# Design review: a minibinder against a Sphingobacterium DUF4783 protein

The starting design was a 94-residue minibinder, modelled with three strands and their loops lying against a largely β-strand face of a DUF4783 domain-containing protein from Sphingobacterium. All structures and binding effects here are model predictions, and experiments might show something different.

Target sequence: MITPNMADLNDTLLVELRTGNAKNIARFFGSNITLSILNEDGLYSKYQAEMLLQGFLSKNKPSAVKLLQKITNKTNYSYYVYQLSSNKNLFRVFIKISLSKSGQTIEEFRVEKQASK

Starting binder: SREEETRRAIRVMEESAEELRAEGFLAAIDEQLAPAGEDAPDELVPPLTLIVVDERRRGPAFVDVFANDLGSEEIAERIKRETLRLVRERFARR

Co-folded model of the target and the binder:
Amino acid sequence: MITPNMADLNDTLLVELRTGNAKNIARFFGSNITLSILNEDGLYSKYQAEMLLQGFLSKNKPSAVKLLQKITNKTNYSYYVYQLSSNKNLFRVFIKISLSKSGQTIEEFRVEKQASK
Amino acid sequence: SREEETRRAIRVMEESAEELRAEGFLAAIDEQLAPAGEDAPDELVPPLTLIVVDERRRGPAFVDVFANDLGSEEIAERIKRETLRLVRERFARR
């Protein structure tokens, strides 16, 4: 059971994204998770998603991560968008979190390359 | 001026977000008014981004607007209409 602390996951996600530690992020994955990395979409097991995310973070080591927006609906979901900088690339990271009495679960995790001029 | 273009871009995105919220989307602009990450080169200028979630669908919509494209109010209105159209089509509301 994830701790009953109702603080959002933003502080944890920032730390783990900045360090590139997919294992600590994956502790919040559901048994199955929608994962999309650079247009490679799928429904994966927690373990498969962890491995794919670790591969991305190892190839694109984060040098900076900042929160671009948090969107909370009135019901049971929160949506976080981060900007992840790695070398000369900017990525957007989108994370959908289910909020329940038993804790917070990541249901969807997406990474796309961010356009720039 | 660059400041005027930036204000225009923010207004277009805020108005788009408000209209989309009235249609039942979750929408917000990014809070990125500062430069990109610390190691980003100066030539990598990020856009102002409208972030839209349709809770019936998977994945967000992102609509990027670069402030320097908004040199006039006429262009701004065109960009607003196109932004709304792109979001509605992305989530198959039509």

The binder's first strand ran along target Leu68 and Gln69, making backbone hydrogen bonds from Glu31 and Ile29. Binder Leu26, Ala28, Ile51, Val53, Pro60 and Phe62 covered a patch formed by target Ile71, Tyr79, Val81 and Phe94. Around it, binder Glu55 hydrogen-bonded to target Asn73 and Tyr79, and binder Asp64 formed a salt bridge with target Arg92.

Each step mutated the binder and was compared with the baseline, the best design up to that point.

## 1. Arg58 to Trp and Pro60 to Ala

Predicted binding was reduced by this pair of loop mutations. Trp58 traded arginine's hydrogen bond to target Thr34 for packing against Thr34 and Glu108, while Ala60 still touched Phe94. The binder's first strand also lost its Glu31 and Gln32 contacts with target Leu68. Neither mutation could be blamed separately.

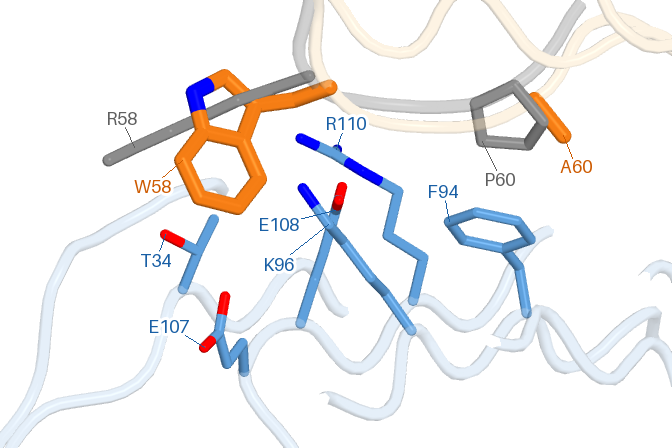
Arg58 to Trp and Pro60 to Ala near target Thr34, Phe94 and Glu108, with old side chains gray, new ones orange and target residues blue. Only one of the repeated predictions is pictured each time, with dashes for its possible hydrogen bonds; the text goes by what most predictions agree on, which may be fewer bonds.

## 2. Glu55 to Val

The modelled interaction got much weaker. Glutamate had reached from its loop to hydrogen-bond and pack with target Asn73 and Tyr79. Valine, short and nonpolar, made no lasting contact, and the binder adopted a different pose, suggesting that those bonds helped position it.

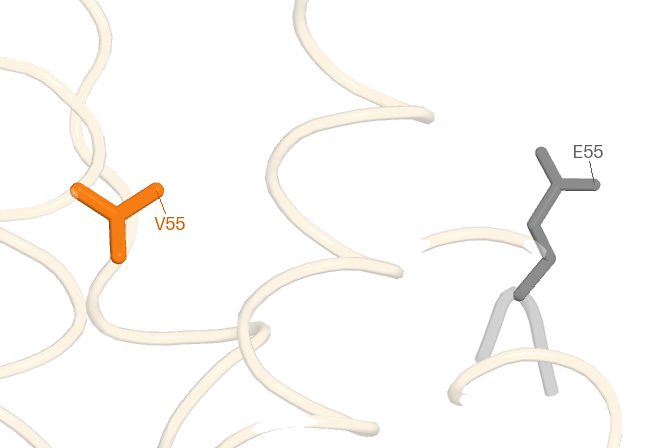
Glu55 to Val, with the old binder laid onto the new pose and no target residue near enough to draw.

## 3. Glu55 to Thr and Phe66 to Asp

Predicted affinity fell. Thr55 only grazed target Asn73 and Tyr79, its hydroxyl probably lacking glutamate's reach. On the third strand, Asp66 gave up phenylalanine's packing against target Ser116 and Lys117. Binder Glu31 and Val45 lost their backbone bonds too, though Arg58 gained some packing, so the cost could not be pinned on one site.

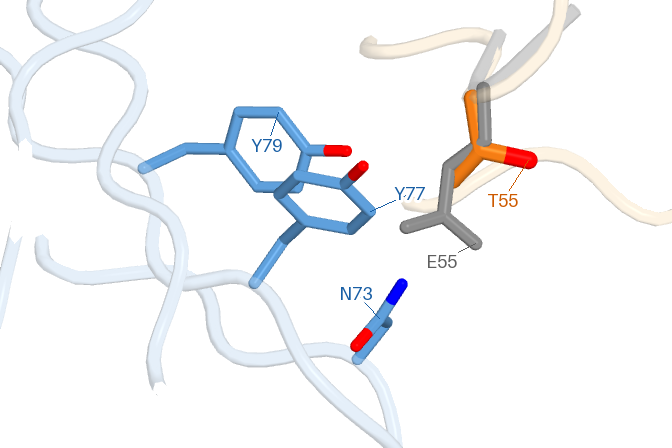
Glu55 to Thr beside target Asn73, Tyr77 and Tyr79.

## 4. Phe62 to Arg

This variant was predicted to bind far more weakly, and no reliable pose emerged. The third-strand phenylalanine had rested against target Val81, Arg92 and Glu112. Arginine could in principle pair with Glu112, but it probably replaced the ring's nonpolar surface poorly and brought a positive charge near Arg92.

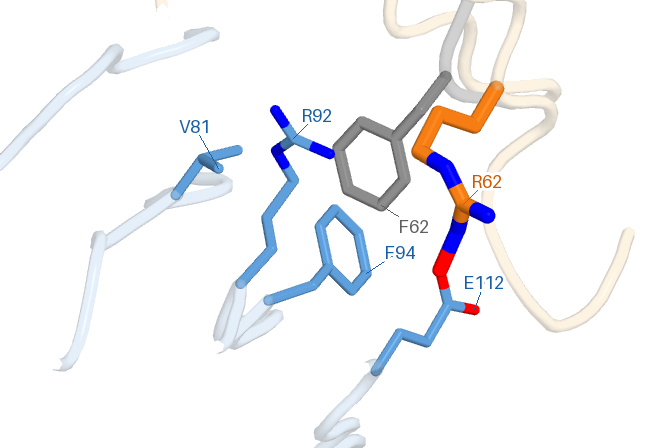
Phe62 to Arg among target Val81, Arg92, Phe94 and Glu112.

## 5. Arg58 to Pro

Predicted binding was essentially unchanged, and the baseline stayed. Proline gave up the hydrogen bond to target Thr34 and merely brushed Glu108 and Arg110. That bond therefore appeared dispensable.

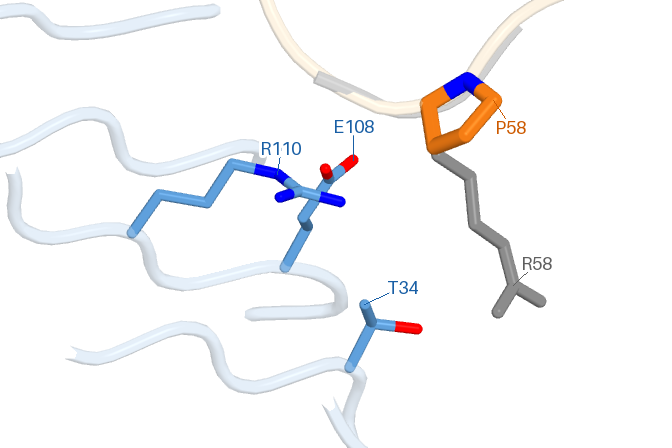
Arg58 to Pro near target Thr34, Glu108 and Arg110.

## 6. Gly59 to Tyr

Predicted affinity fell sharply. Tyrosine packed against target Thr34, Ser36, Asp41 and Arg110, but the loop lost glycine's backbone hydrogen bond to Glu108. Binder Arg90 came close to the like-charged target Arg110, and first-strand contacts with Lys66 and Leu68 disappeared. Making room for the ring may have disturbed the wider fit.

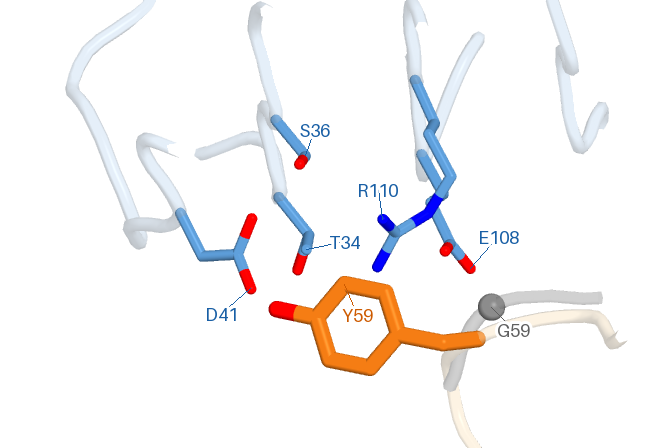
Gly59 to Tyr with target Thr34, Ser36, Asp41, Glu108 and Arg110.

## 7. Val45 to Ala and Pro60 to Val

The modelled interaction stayed about as strong, and neither mutation was kept. Ala45, on the second strand, lost the backbone pairing with target Lys117, while Val60 preserved the packing on Phe94. Binder Arg58 gained packing on Thr34 and Glu108, and Glu31 and Gln32 let go of Leu68. Either the lost contacts mattered little or the gains offset them.

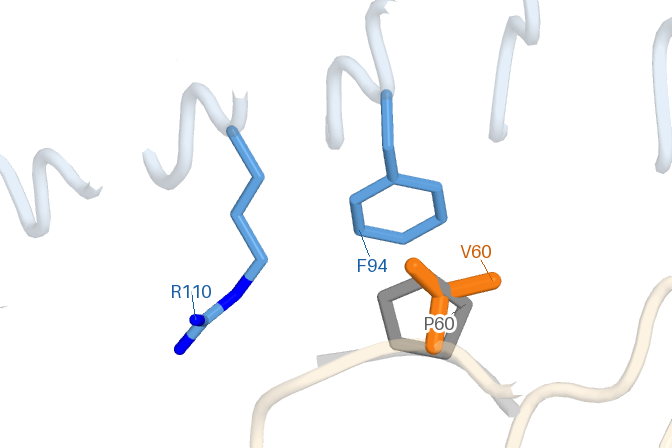
Pro60 to Val beside target Phe94 and Arg110.

## 8. Gln32 to Glu

Predicted affinity held roughly level, so the baseline stood. This first-strand glutamine had packed on target Lys66 and Leu68 and hydrogen-bonded to Gln83. Glutamate formed a salt bridge with Lys66 instead, apparently an even exchange.

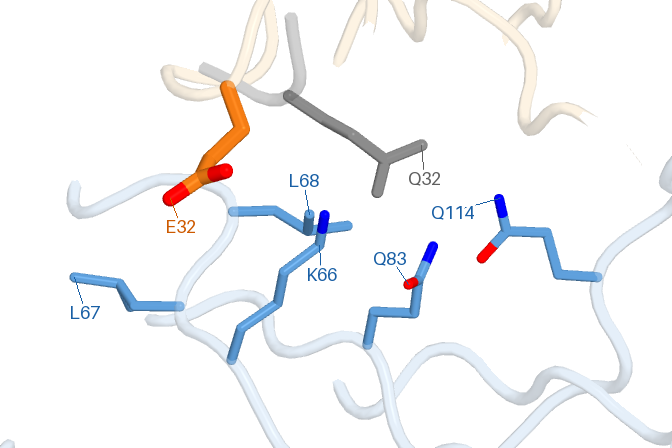
Gln32 to Glu near target Lys66, Leu68 and Gln83.

## 9. Glu31 to Arg

Reversing this charge made little difference to predicted binding and was not carried forward. The backbone pairing with target Leu68 and the packing on Gln69 vanished, leaving arginine only glancing contact with Lys66 and Leu68. Binder Gln32 lost its packing too, so this stretch of strand seemed to contribute little.

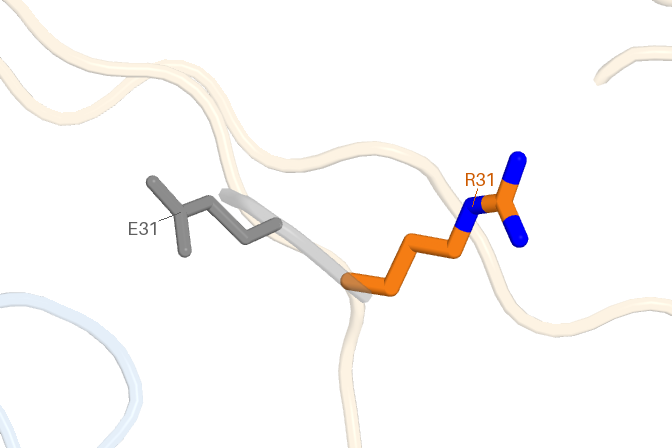
Glu31 to Arg, with the old binder overlaid on the new pose and no target residue within drawing range.

## 10. Glu31 to Met and Glu43 to Arg

The double mutant was predicted to bind more tightly and became the baseline. Neither Met31 nor Arg43, in a loop where glutamate had brushed target Lys117, made a persistent target contact. The pose shifted, shedding the backbone bonds from binder positions 31 and 45 and the packing of Gln32. These contacts did not explain the gain, and neither mutation was tested alone.

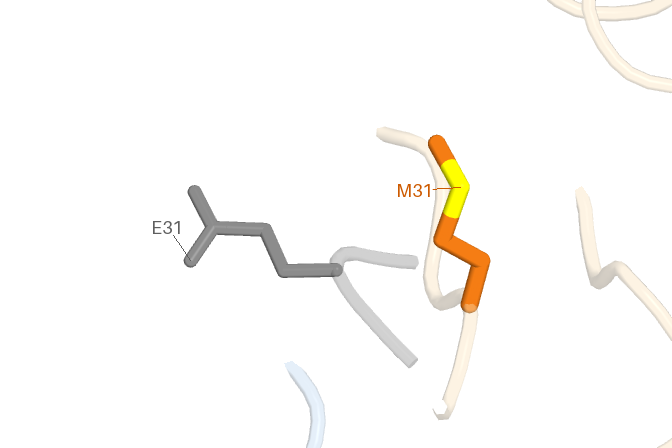
Glu31 to Met, with the old binder superposed on the new pose and no target residue close enough to show.

## 11. Glu55 to Lys

Against the new baseline, predicted binding was reduced. Lysine lost the hydrogen bonds to target Asn73 and Tyr79 and scarcely touched either. It has length but cannot accept hydrogen bonds, which suggested that the site needed glutamate's carboxylate as well as its reach.

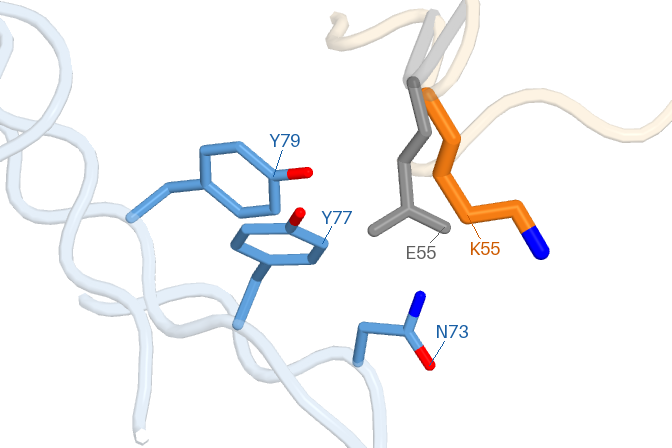
Glu55 to Lys beside target Asn73, Tyr77 and Tyr79.

## 12. Asp30 to Leu

The modelled interaction got weaker. Leucine extended this first-strand position's packing from target Leu68 to Gln69, but the pose moved. Binder Gln32, Leu33 and Pro35 found contacts with target Gln114, Gln83 and Leu90 respectively, while binder Ile51 came off Gln69 and Val81. The peripheral gains probably did not repay that central loss.

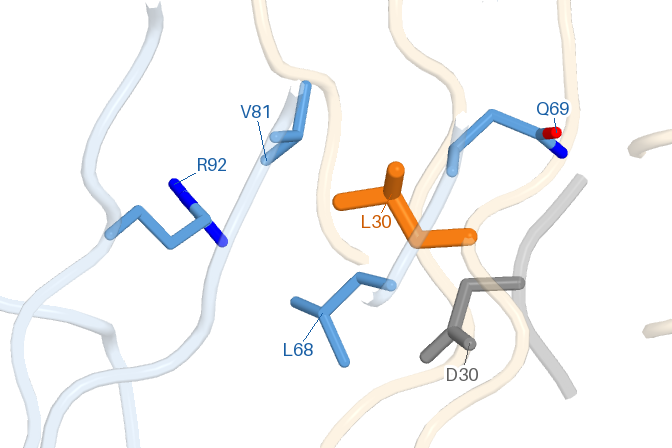
Asp30 to Leu with target Leu68, Gln69, Val81 and Arg92.

## 13. Phe62 to Asp

Predicted affinity dropped steeply, and the binder had no dependable placement. Aspartate might have paired with target Arg92, but it removed the ring that covered Val81 and put a negative charge near Glu112. With both charges faring badly here, lost nonpolar packing was the likelier common cause.

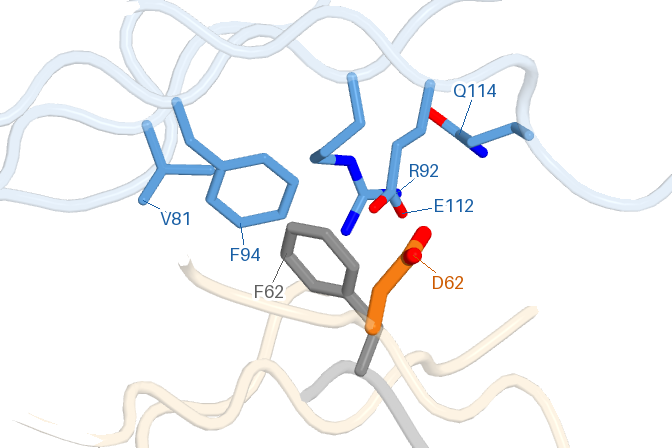
Phe62 to Asp among target Val81, Arg92, Phe94 and Glu112.

## 14. Ile29 to Leu and Arg58 to Met

Together these reduced predicted binding. Leu29 kept the first strand's backbone hydrogen bond to target Gln69, and Met58 kept the baseline's packing on Thr34 while adding Glu108. The contacts offered no clear reason for the decline.

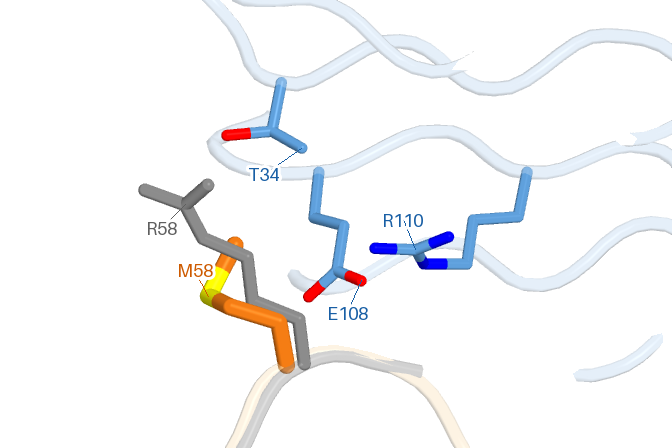
Arg58 to Met near target Thr34, Glu108 and Arg110.

## 15. Leu26 to Ala and Glu55 to Arg

This design was predicted to bind more weakly. Leu26, on the first strand, had packed against target Ile71, Asn73 and Tyr79, whereas alanine hardly reached Ile71 and Asn73. Arg55 lay against target Thr75 without glutamate's hydrogen bonds. Both losses plausibly contributed, in unknown shares.

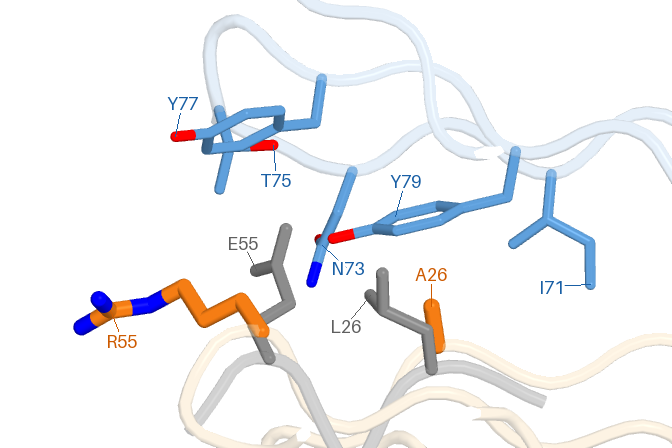
Leu26 to Ala and Glu55 to Arg around target Ile71, Asn73, Thr75 and Tyr79.

## 16. Phe62 to Asn

The modelled interaction got far weaker. Asparagine still touched target Arg92 but not Val81 or Glu112, and binder Val53 lost its packing on Phe94. That a neutral replacement also fared badly reinforced the inference that this site needed a large hydrophobic side chain.

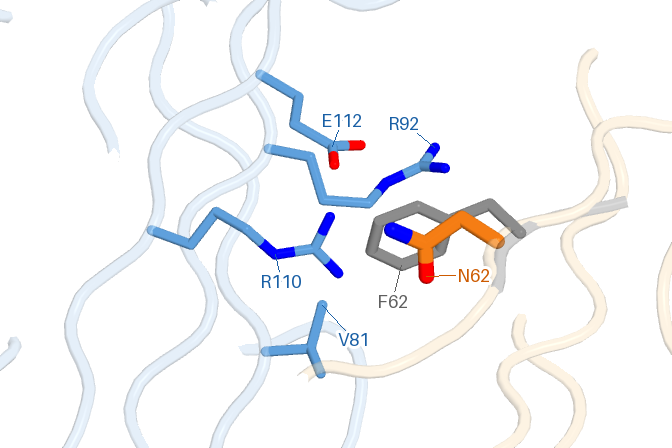
Phe62 to Asn near target Val81, Arg92 and Glu112.

## 17. Ile51 to Leu and Asp64 to Gly

Predicted binding was greatly reduced, leaving no trustworthy pose. Ile51, on the second strand, had packed on target Gln69 and Val81, and Asp64, on the third, had paired with Arg92. Glycine cannot form that salt bridge, and both replacements favor strands less than β-branched residues such as isoleucine do. Their effects could not be separated.

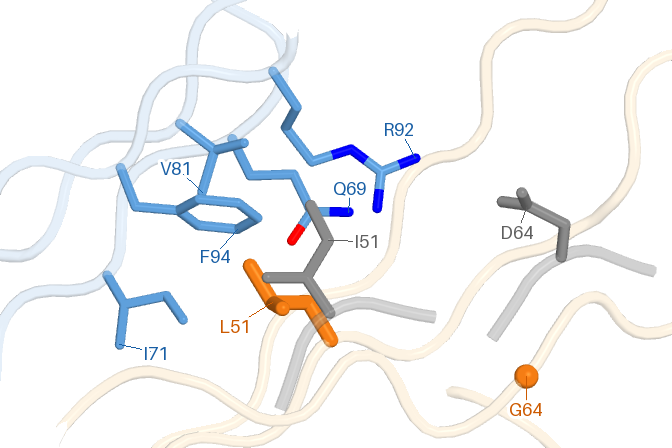
Ile51 to Leu and Asp64 to Gly with target Gln69, Val81 and Arg92.

## 18. Ile51 to Phe and Arg58 to Leu

Predicted affinity went down. Phe51 kept the contacts with target Gln69 and Val81 and added Ile71 and Phe94, while Leu58 left Thr34 and only skimmed Glu108 and Arg110. Isoleucine's shape may have suited the patch better than either replacement tried, but position 51 was never changed alone.

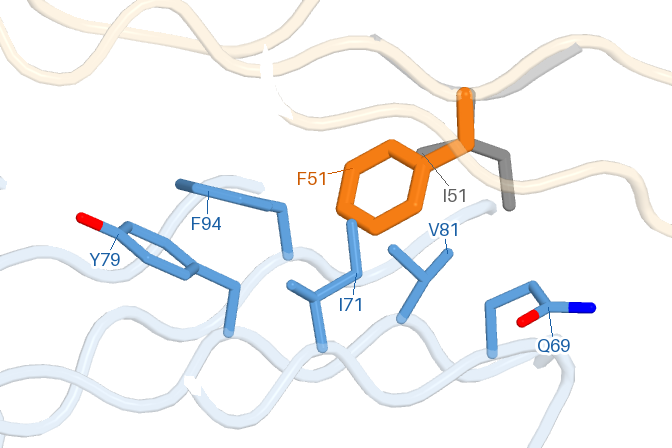
Ile51 to Phe among target Gln69, Ile71, Val81 and Phe94.

## 19. Pro47 to His

Predicted binding was improved, and the mutation was kept. Proline had made no sustained target contact from the second strand, and histidine only lightly touched target Arg92 and Gln114. So little contact hardly explained the gain. Replacing proline restores a backbone NH and may have let the strand settle better.

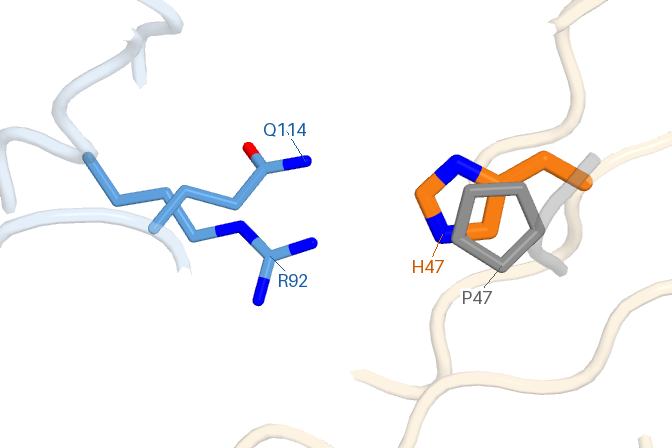
Pro47 to His beside target Arg92 and Gln114.

## The resulting design

The best design carried Glu31 to Met, Glu43 to Arg and Pro47 to His. It was predicted to bind far more tightly than the start, with a confidently modelled interface.

Final binder: SREEETRRAIRVMEESAEELRAEGFLAAIDMQLAPAGEDAPDRLVPHLTLIVVDERRRGPAFVDVFANDLGSEEIAERIKRETLRLVRERFARR

The central packing survived. Hydrogen bonds absent at the start joined binder Thr49 to target Arg92, binder Glu55 to target Thr75, and binder Asn68 and the Ala36 backbone to target Lys117.

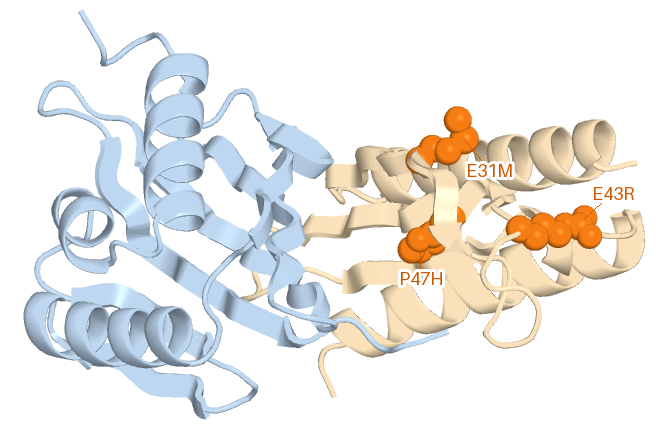
The final complex, with the target pale blue, the binder pale orange and side chains that differ from the start as orange spheres.

## What this target wants

The predictions favored hydrophobic cover over target Ile71, Tyr79, Val81 and Phe94, supplied by binder Leu26, Ala28, Ile51, Val53, Pro60 and Phe62. The clearest preferences were the aromatic ring at binder position 62, glutamate at 55 for target Asn73 and Tyr79, and glycine at 59 for the backbone bond to target Glu108. Keeping Leu26, Ile51 and the Asp64 salt bridge to target Arg92 was supported only by paired mutations.

The models disfavored polar or charged residues at binder position 62, short or basic ones at 55, a bulky ring at 59 and leucine at 30. Positions 31 and 32 were tolerant, and 58 accepted proline. Extra packing alone was a poor guide: the predicted gains came from mutations that scarcely touched the target and left the central contacts intact.